The target was a bacterial DUF7662 domain-containing protein.

Target sequence: MPGKYEPLELYLRAVSDKKNEITLSFTDVERIIGAKLPASAMAHQAWWGNQRDTRNRPQAHAWLSAGFRVDMVNQNGANASVRFIRRTKDSLQNP

Starting nanobody, numbered sequentially along the chain: DVQLQASGGGSVQAGGSLRLSCVASQNIRNFIVMGWYRQVPGSQRERVALIAEDNSSAAGSVEGRFTISRDNAKNSIYLQMNNLKPEDSAVYYCRAINGVSYWGQGTQVTVSS

Computed backbone of the complex, before any changes:
């Protein structure tokens, strides 16, 4: 069943193949998913981690299955944002 | 309330082309993603192509044979399908997302050998 983060997966899949990175504000992410980010996303960099086992991490499943990884997270104030970088075949094997 | 109306399906010989249209009842700039999906009876819906609100387009739709596009003035997205094969026969659905997912009625595409 599609989950809370499916809209983020689909948004990232729609990013042009010419673009290898995209930065979204946390407000952009919330608009995309149609819901607020949890407190963990605001407080803990680990929430944005790229571990391959995503059984209990549906947010990570969304960006990893779309072919991206989180490269950088800014959790500070008005400039809170996340940068996604398109994964290569080598990066798919190295978290 | 959002209504999506897909059209342009029909019967065509292998190697032929079809263009599907999906018209939304509201301004399509309101959706963060729109796309086309297809379903063969007994199978799950398969994602065919996606297009984002900023006119970015996904590459790699069905061996490079299908191209998604949008026309904001007509509140429409399109799927250009070239070099059609019998395995492309399916019901094609359009989808729009703005936090919530909306689905159109399907349009049948039938490709004969």
């Amino acid at each position: 069943m599609p989950g809370k983060y499916e809209p983020l997966e689909l948004y990232l899949r729609a990013v042009s193949d010419k673009k290898n990175e995209i930065t979204l504000s946390f407000t952009d992410v919330e608009r995309i998913i149609g819901a607020k980010l949890p407190a963990s996303a605001m407080a803990h960099q680990a929430w944005w981690g790229n571990q391959r086992d995503t059984r209990n991490r549906p947010q990570a499943h969304a960006w990893l299955s779309a072919g991206f990884r989180v490269d950088m997270v800014n959790q500070n104030g008005a400039n809170a944002s996340v940068r996604f970088i398109r994964r290569t075949k080598d990066s798919l094997q190295n978290p | 309330d959002v209504q999506l109306q897909a059209s342009g399906g029909g019967s065509v010989q292998a190697g032929g082309s079809l263009r599907l249209s999906c018209v939304a009842s509201q301004n399509i700039r309101n959706f963060i993603v729109m796309g086309w999906y297809r379903q063969v009876p007994g199978s799950q819906r398969e994602r065919v192509a996606l297009i984002a609100e900023d006119n970015s387009s996904a590459a790699g739709s069905v061996e490079g044979r299908f191209t998604i596009s949008r026309d904001n003035a007509k509140n429409s997205i399109y799927l250009q399908m070239n070099n059609l094969k019998p395995e492309d026969s399916a019901v094609y659905y359009c989808r729009a997302i703005n936090g919530v997912s909306y689905w159109g009625q399907g349009t049948q595409v039938t490709v004969s050998s």

All structures and binding effects described here were computed, and none was measured.

L50N, in CDR2, was predicted to be harmful relative to the starting design. The binder's Leu50 had rested against Leu10, Arg13 and Ala14 on a target helix. Asn50 kept only Leu10, adding a hydrogen bond to its backbone. That bond and a few new contacts elsewhere apparently could not replace the lost nonpolar packing.

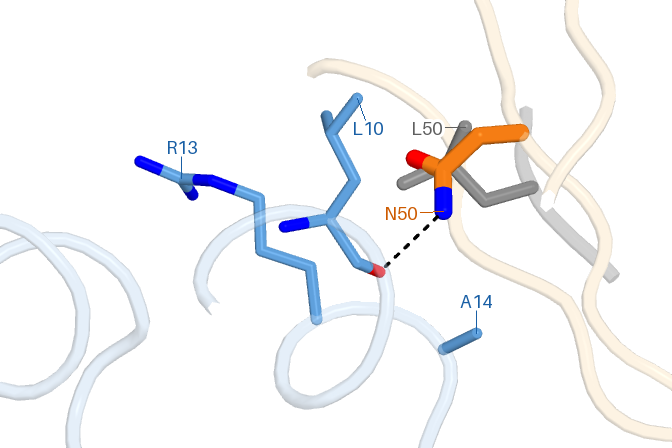
L50N with target Leu10, Arg13 and Ala14, showing the old side chain in gray, the new one in orange and target residues in blue. Dashes in these pictures mark polar contacts in a single prediction; the text follows the consensus of the predictions, so the two can differ.

I97L, in CDR3, was predicted to be harmless, with no real gain, so the starting design remained the running best. Ile97 had touched target Pro7 and Leu10, whereas Leu97 reached only Pro7. The Leu10 contact seemed dispensable at this position.

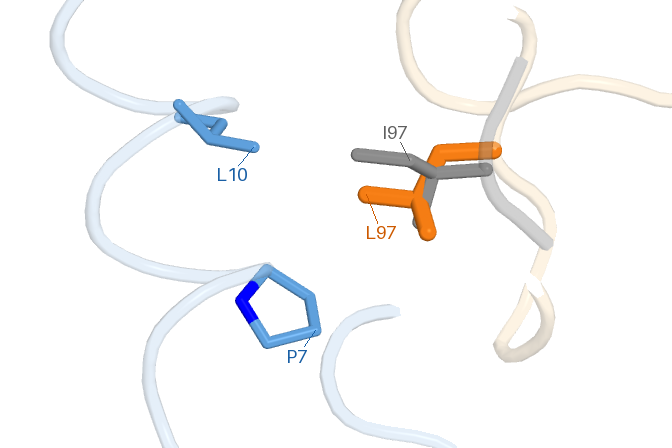
I97L beside target Pro7 and Leu10.

V33F, in CDR1, was predicted to be very harmful. Val33 had sat against target Leu10 and Tyr11, but the mutant could not be placed reliably on the target. A phenyl ring was probably too large for the space.

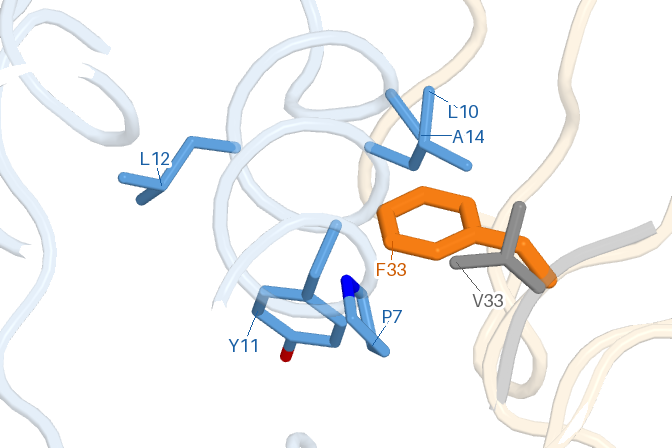
The V33F mutant laid onto the earlier design's pose, with target Pro7, Leu10, Tyr11, Leu12 and Ala14.

For R95D, in CDR3, the predicted effect was severely harmful. Arg95 had formed a salt bridge with target Glu6, and no dependable complex emerged with Asp95. The charge reversal likely turned an attraction into a repulsion.

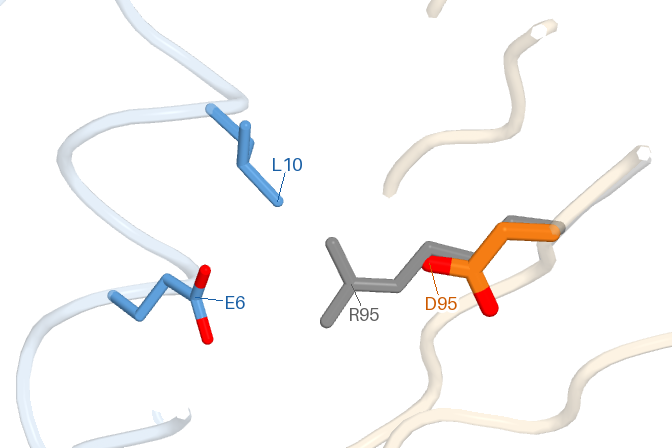
R95D with target Glu6 and Leu10.

I97V was predicted to be helpful, and this mutant became the running best. The shorter valine only grazed target Pro7 and Leu10, where isoleucine had packed. Elsewhere, binder Glu53 gained a hydrogen bond and packing with target Tyr11, and binder Asn55 reached target Val15. Trimming CDR3 may have let CDR2 settle closer.

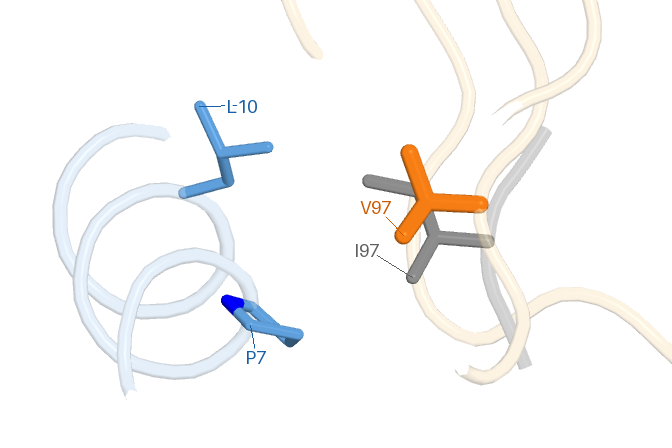
I97V next to target Pro7 and Leu10.

N55M, in CDR2, was predicted to be neutral and was not kept. Asn55 had touched target Val15 and hydrogen-bonded to Lys19. Methionine gave up that bond and spread across target Tyr11, Val15 and Ile22, while binder Glu63 came near the similarly charged target Asp17. The gains and costs may have cancelled.

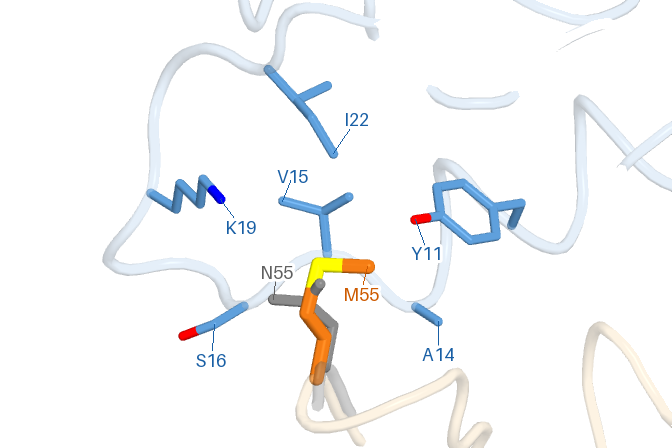
N55M among target Tyr11, Ala14, Val15, Ser16, Lys19 and Ile22.

E53D, in CDR2, came out as helpful in the prediction and joined I97V in the running best. Like glutamate, Asp53 formed a salt bridge with target Arg31 and both lay against and hydrogen-bonded to target Tyr11. These unchanged contacts did not explain the gain, though a shorter side chain might lose less freedom on binding.

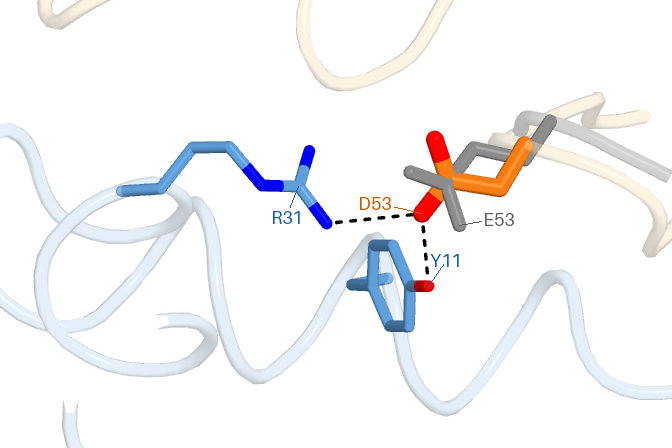
E53D with target Tyr11 and Arg31.

S57F, in CDR2, was predicted to be very harmful. Ser57 had hydrogen-bonded to the backbone of target Arg13 and shared a backbone-to-backbone bond with Ala14. Phe57 leaned on both residues but made neither bond, suggesting that its bulk disturbed the close fit between the chains.

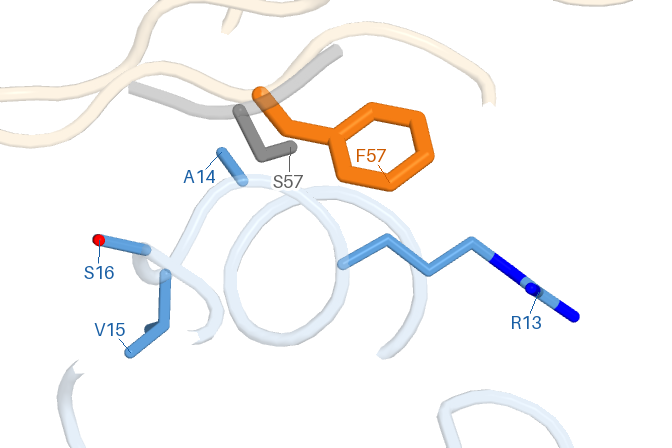
S57F beside target Arg13, Ala14, Val15 and Ser16.

N55H was predicted to be helpful and was carried forward with E53D/I97V. Histidine lost asparagine's hydrogen bond to target Lys19, kept the Val15 contact and added Tyr11, Ala14 and Ile22. Methionine had reached a similar patch, apart from Ala14, without benefit, so the flat, partly polar ring perhaps fitted it better.

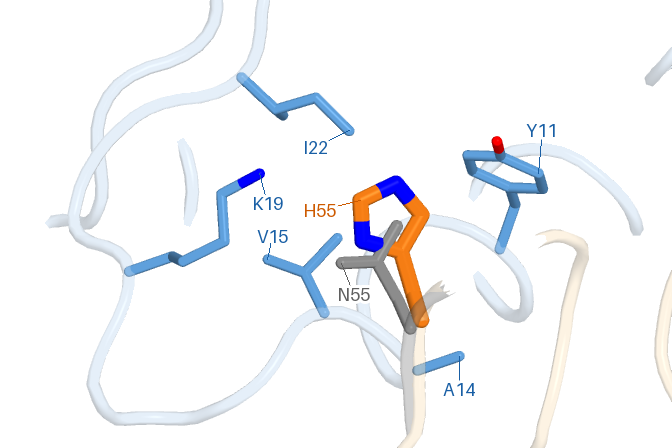
N55H among target Tyr11, Ala14, Val15, Lys19 and Ile22.

The prediction for D53Y was strongly harmful. Tyr53 still touched target Tyr11, but lost aspartate's hydrogen bond to it and the salt bridge to target Arg31. A new contact between binder His55 and target Lys19 seemed poor compensation.

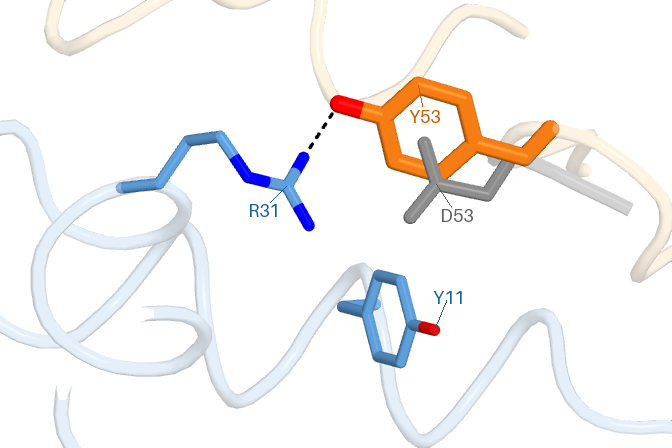
D53Y next to target Tyr11 and Arg31.

D53M was predicted to be very harmful. Met53 held no lasting contact where aspartate had engaged target Tyr11 and Arg31. Binder His55 gained a hydrogen bond to the Tyr11 backbone but left target Ile22, and binder Glu63 moved away from target Asp17. Together with the tyrosine mutant, this pointed to a need for a carboxylate at position 53.

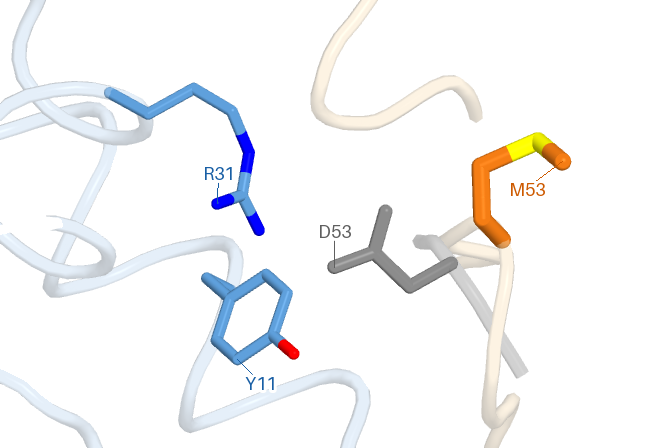
D53M with target Tyr11 and Arg31.

G99M, in CDR3, was predicted to be harmless but no improvement, and glycine stayed. Gly99 had made no stable contact, while Met99 reached target Gly34. Extra packing at this spot appeared to be worth little.

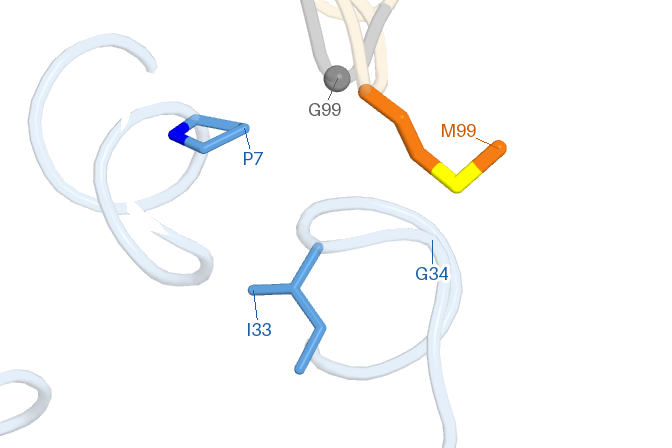
G99M near target Pro7, Ile33 and Gly34.

L50E had a severely harmful predicted effect. In the running best, Leu50 lay against target Arg13 and Ala14. Glu50 kept Ala14 and formed a salt bridge with Arg13, while binder His55 lost its own Ala14 contact. As with asparagine, the cost of taking a polar group out of water probably outweighed the new bond.

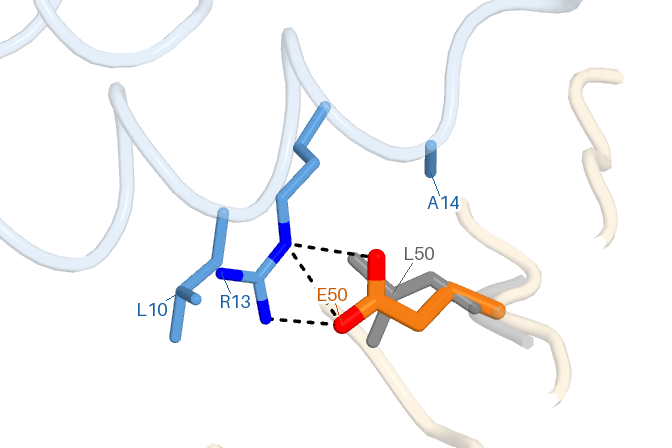
L50E beside target Leu10, Arg13 and Ala14.

S56Y, in CDR2, was predicted to be neutral and was not adopted. Serine and tyrosine made the same backbone-to-backbone hydrogen bond with target Ala14, an interaction that did not involve the side chain.

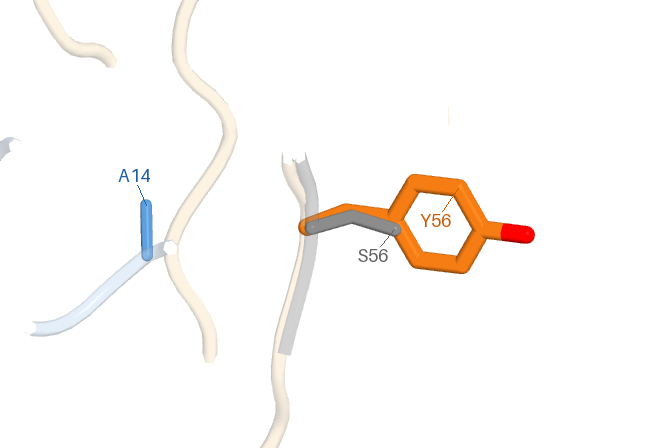
S56Y with target Ala14.

V33W was predicted to be very harmful. Valine had fitted against target Leu10 and Tyr11, but with tryptophan the binder's placement became uncertain. This echoed phenylalanine and suggested that the site had no room for an aromatic ring.

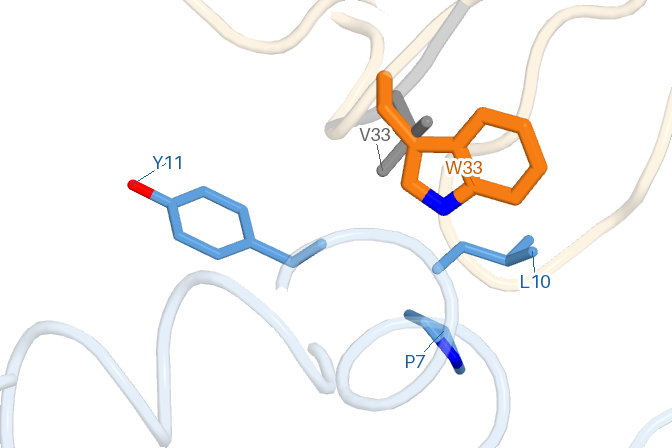
The V33W mutant laid onto the earlier design's pose, with target Pro7, Leu10 and Tyr11.

S56W was harmless in the prediction and left the running best unchanged. Trp56 preserved serine's main-chain hydrogen bond with target Ala14 and added nothing. Tolerance of so large a residue suggested that this side chain pointed away from the target.

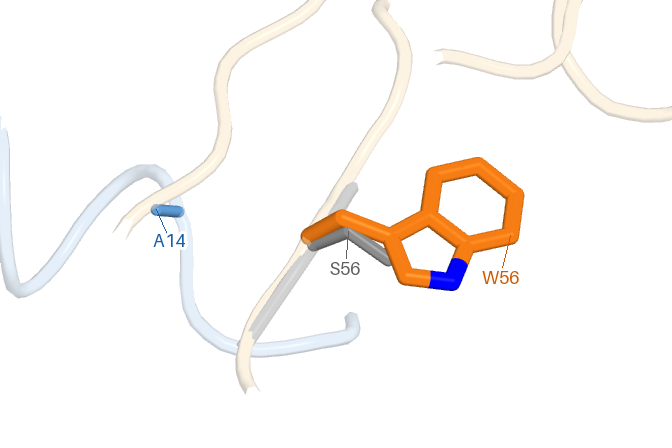
S56W next to target Ala14.

V33I was predicted to be neutral, and valine was retained. Ile33 kept the contact with target Leu10 and exchanged Tyr11 for Pro7. The site seemed to accept a little more aliphatic bulk without rewarding it.

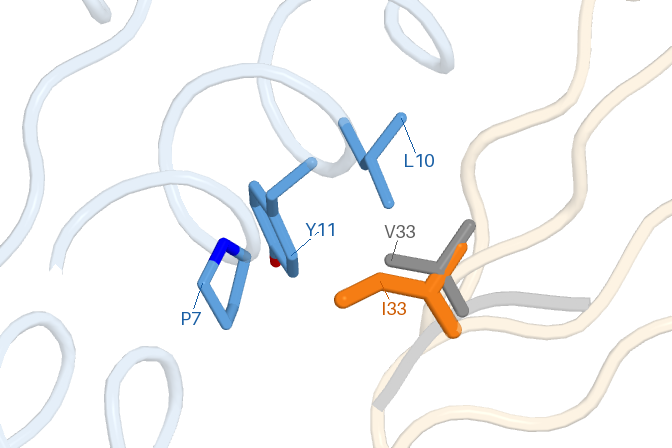
V33I beside target Pro7, Leu10 and Tyr11.

S57V was predicted to be strongly harmful. Val57 still touched target Ala14, but serine's hydrogen bonds to the Arg13 and Ala14 backbone were gone, and binder His55 slipped off target Ile22. Since valine is much smaller than phenylalanine, the likelier shared problem was replacing a compact polar residue that allowed these bonds to form.

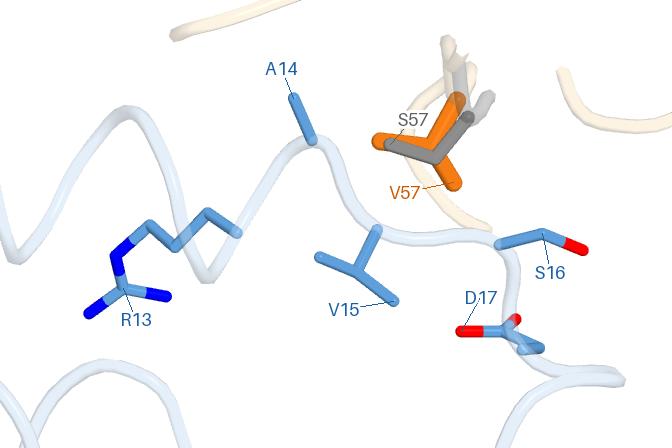
S57V with target Arg13, Ala14, Val15, Ser16 and Asp17.

The best design overall was E53D/N55H/I97V. It was predicted to be a far better binder than the starting nanobody, and its interface was modelled with confidence.

Final sequence: DVQLQASGGGSVQAGGSLRLSCVASQNIRNFIVMGWYRQVPGSQRERVALIADDHSSAAGSVEGRFTISRDNAKNSIYLQMNNLKPEDSAVYYCRAVNGVSYWGQGTQVTVSS

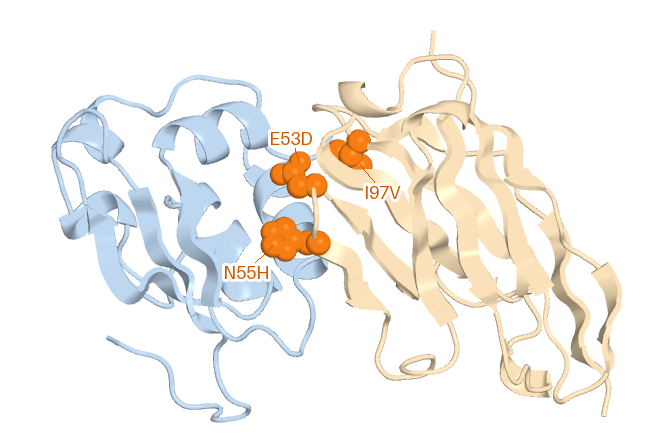
The whole final complex, with the target in pale blue, the binder in pale orange and the side chains of E53D/N55H/I97V as orange spheres.

The predictions favored a binder whose CDR2 lay closely along the target from Tyr11 to Val15. Binder position 53 needed an acid, preferably aspartate, to engage target Tyr11 and Arg31. Histidine did best at 55, covering target Tyr11, Ala14, Val15 and Ile22. Serine at 57 supported the hydrogen bonds to the target backbone, and leucine at 50 supplied nonpolar packing against target Arg13 and Ala14. Outside CDR2, the predictions favored valine or isoleucine at 33 against target Leu10, arginine at 95 opposite target Glu6, and the smaller valine at 97.

The changes to avoid, by the same predictions, were aromatic rings at binder position 33, polar or acidic residues at 50, loss of the acid at 53, hydrophobic replacements at 57 and charge reversal at 95. Positions 56 and 99 tolerated larger side chains but gained nothing from them.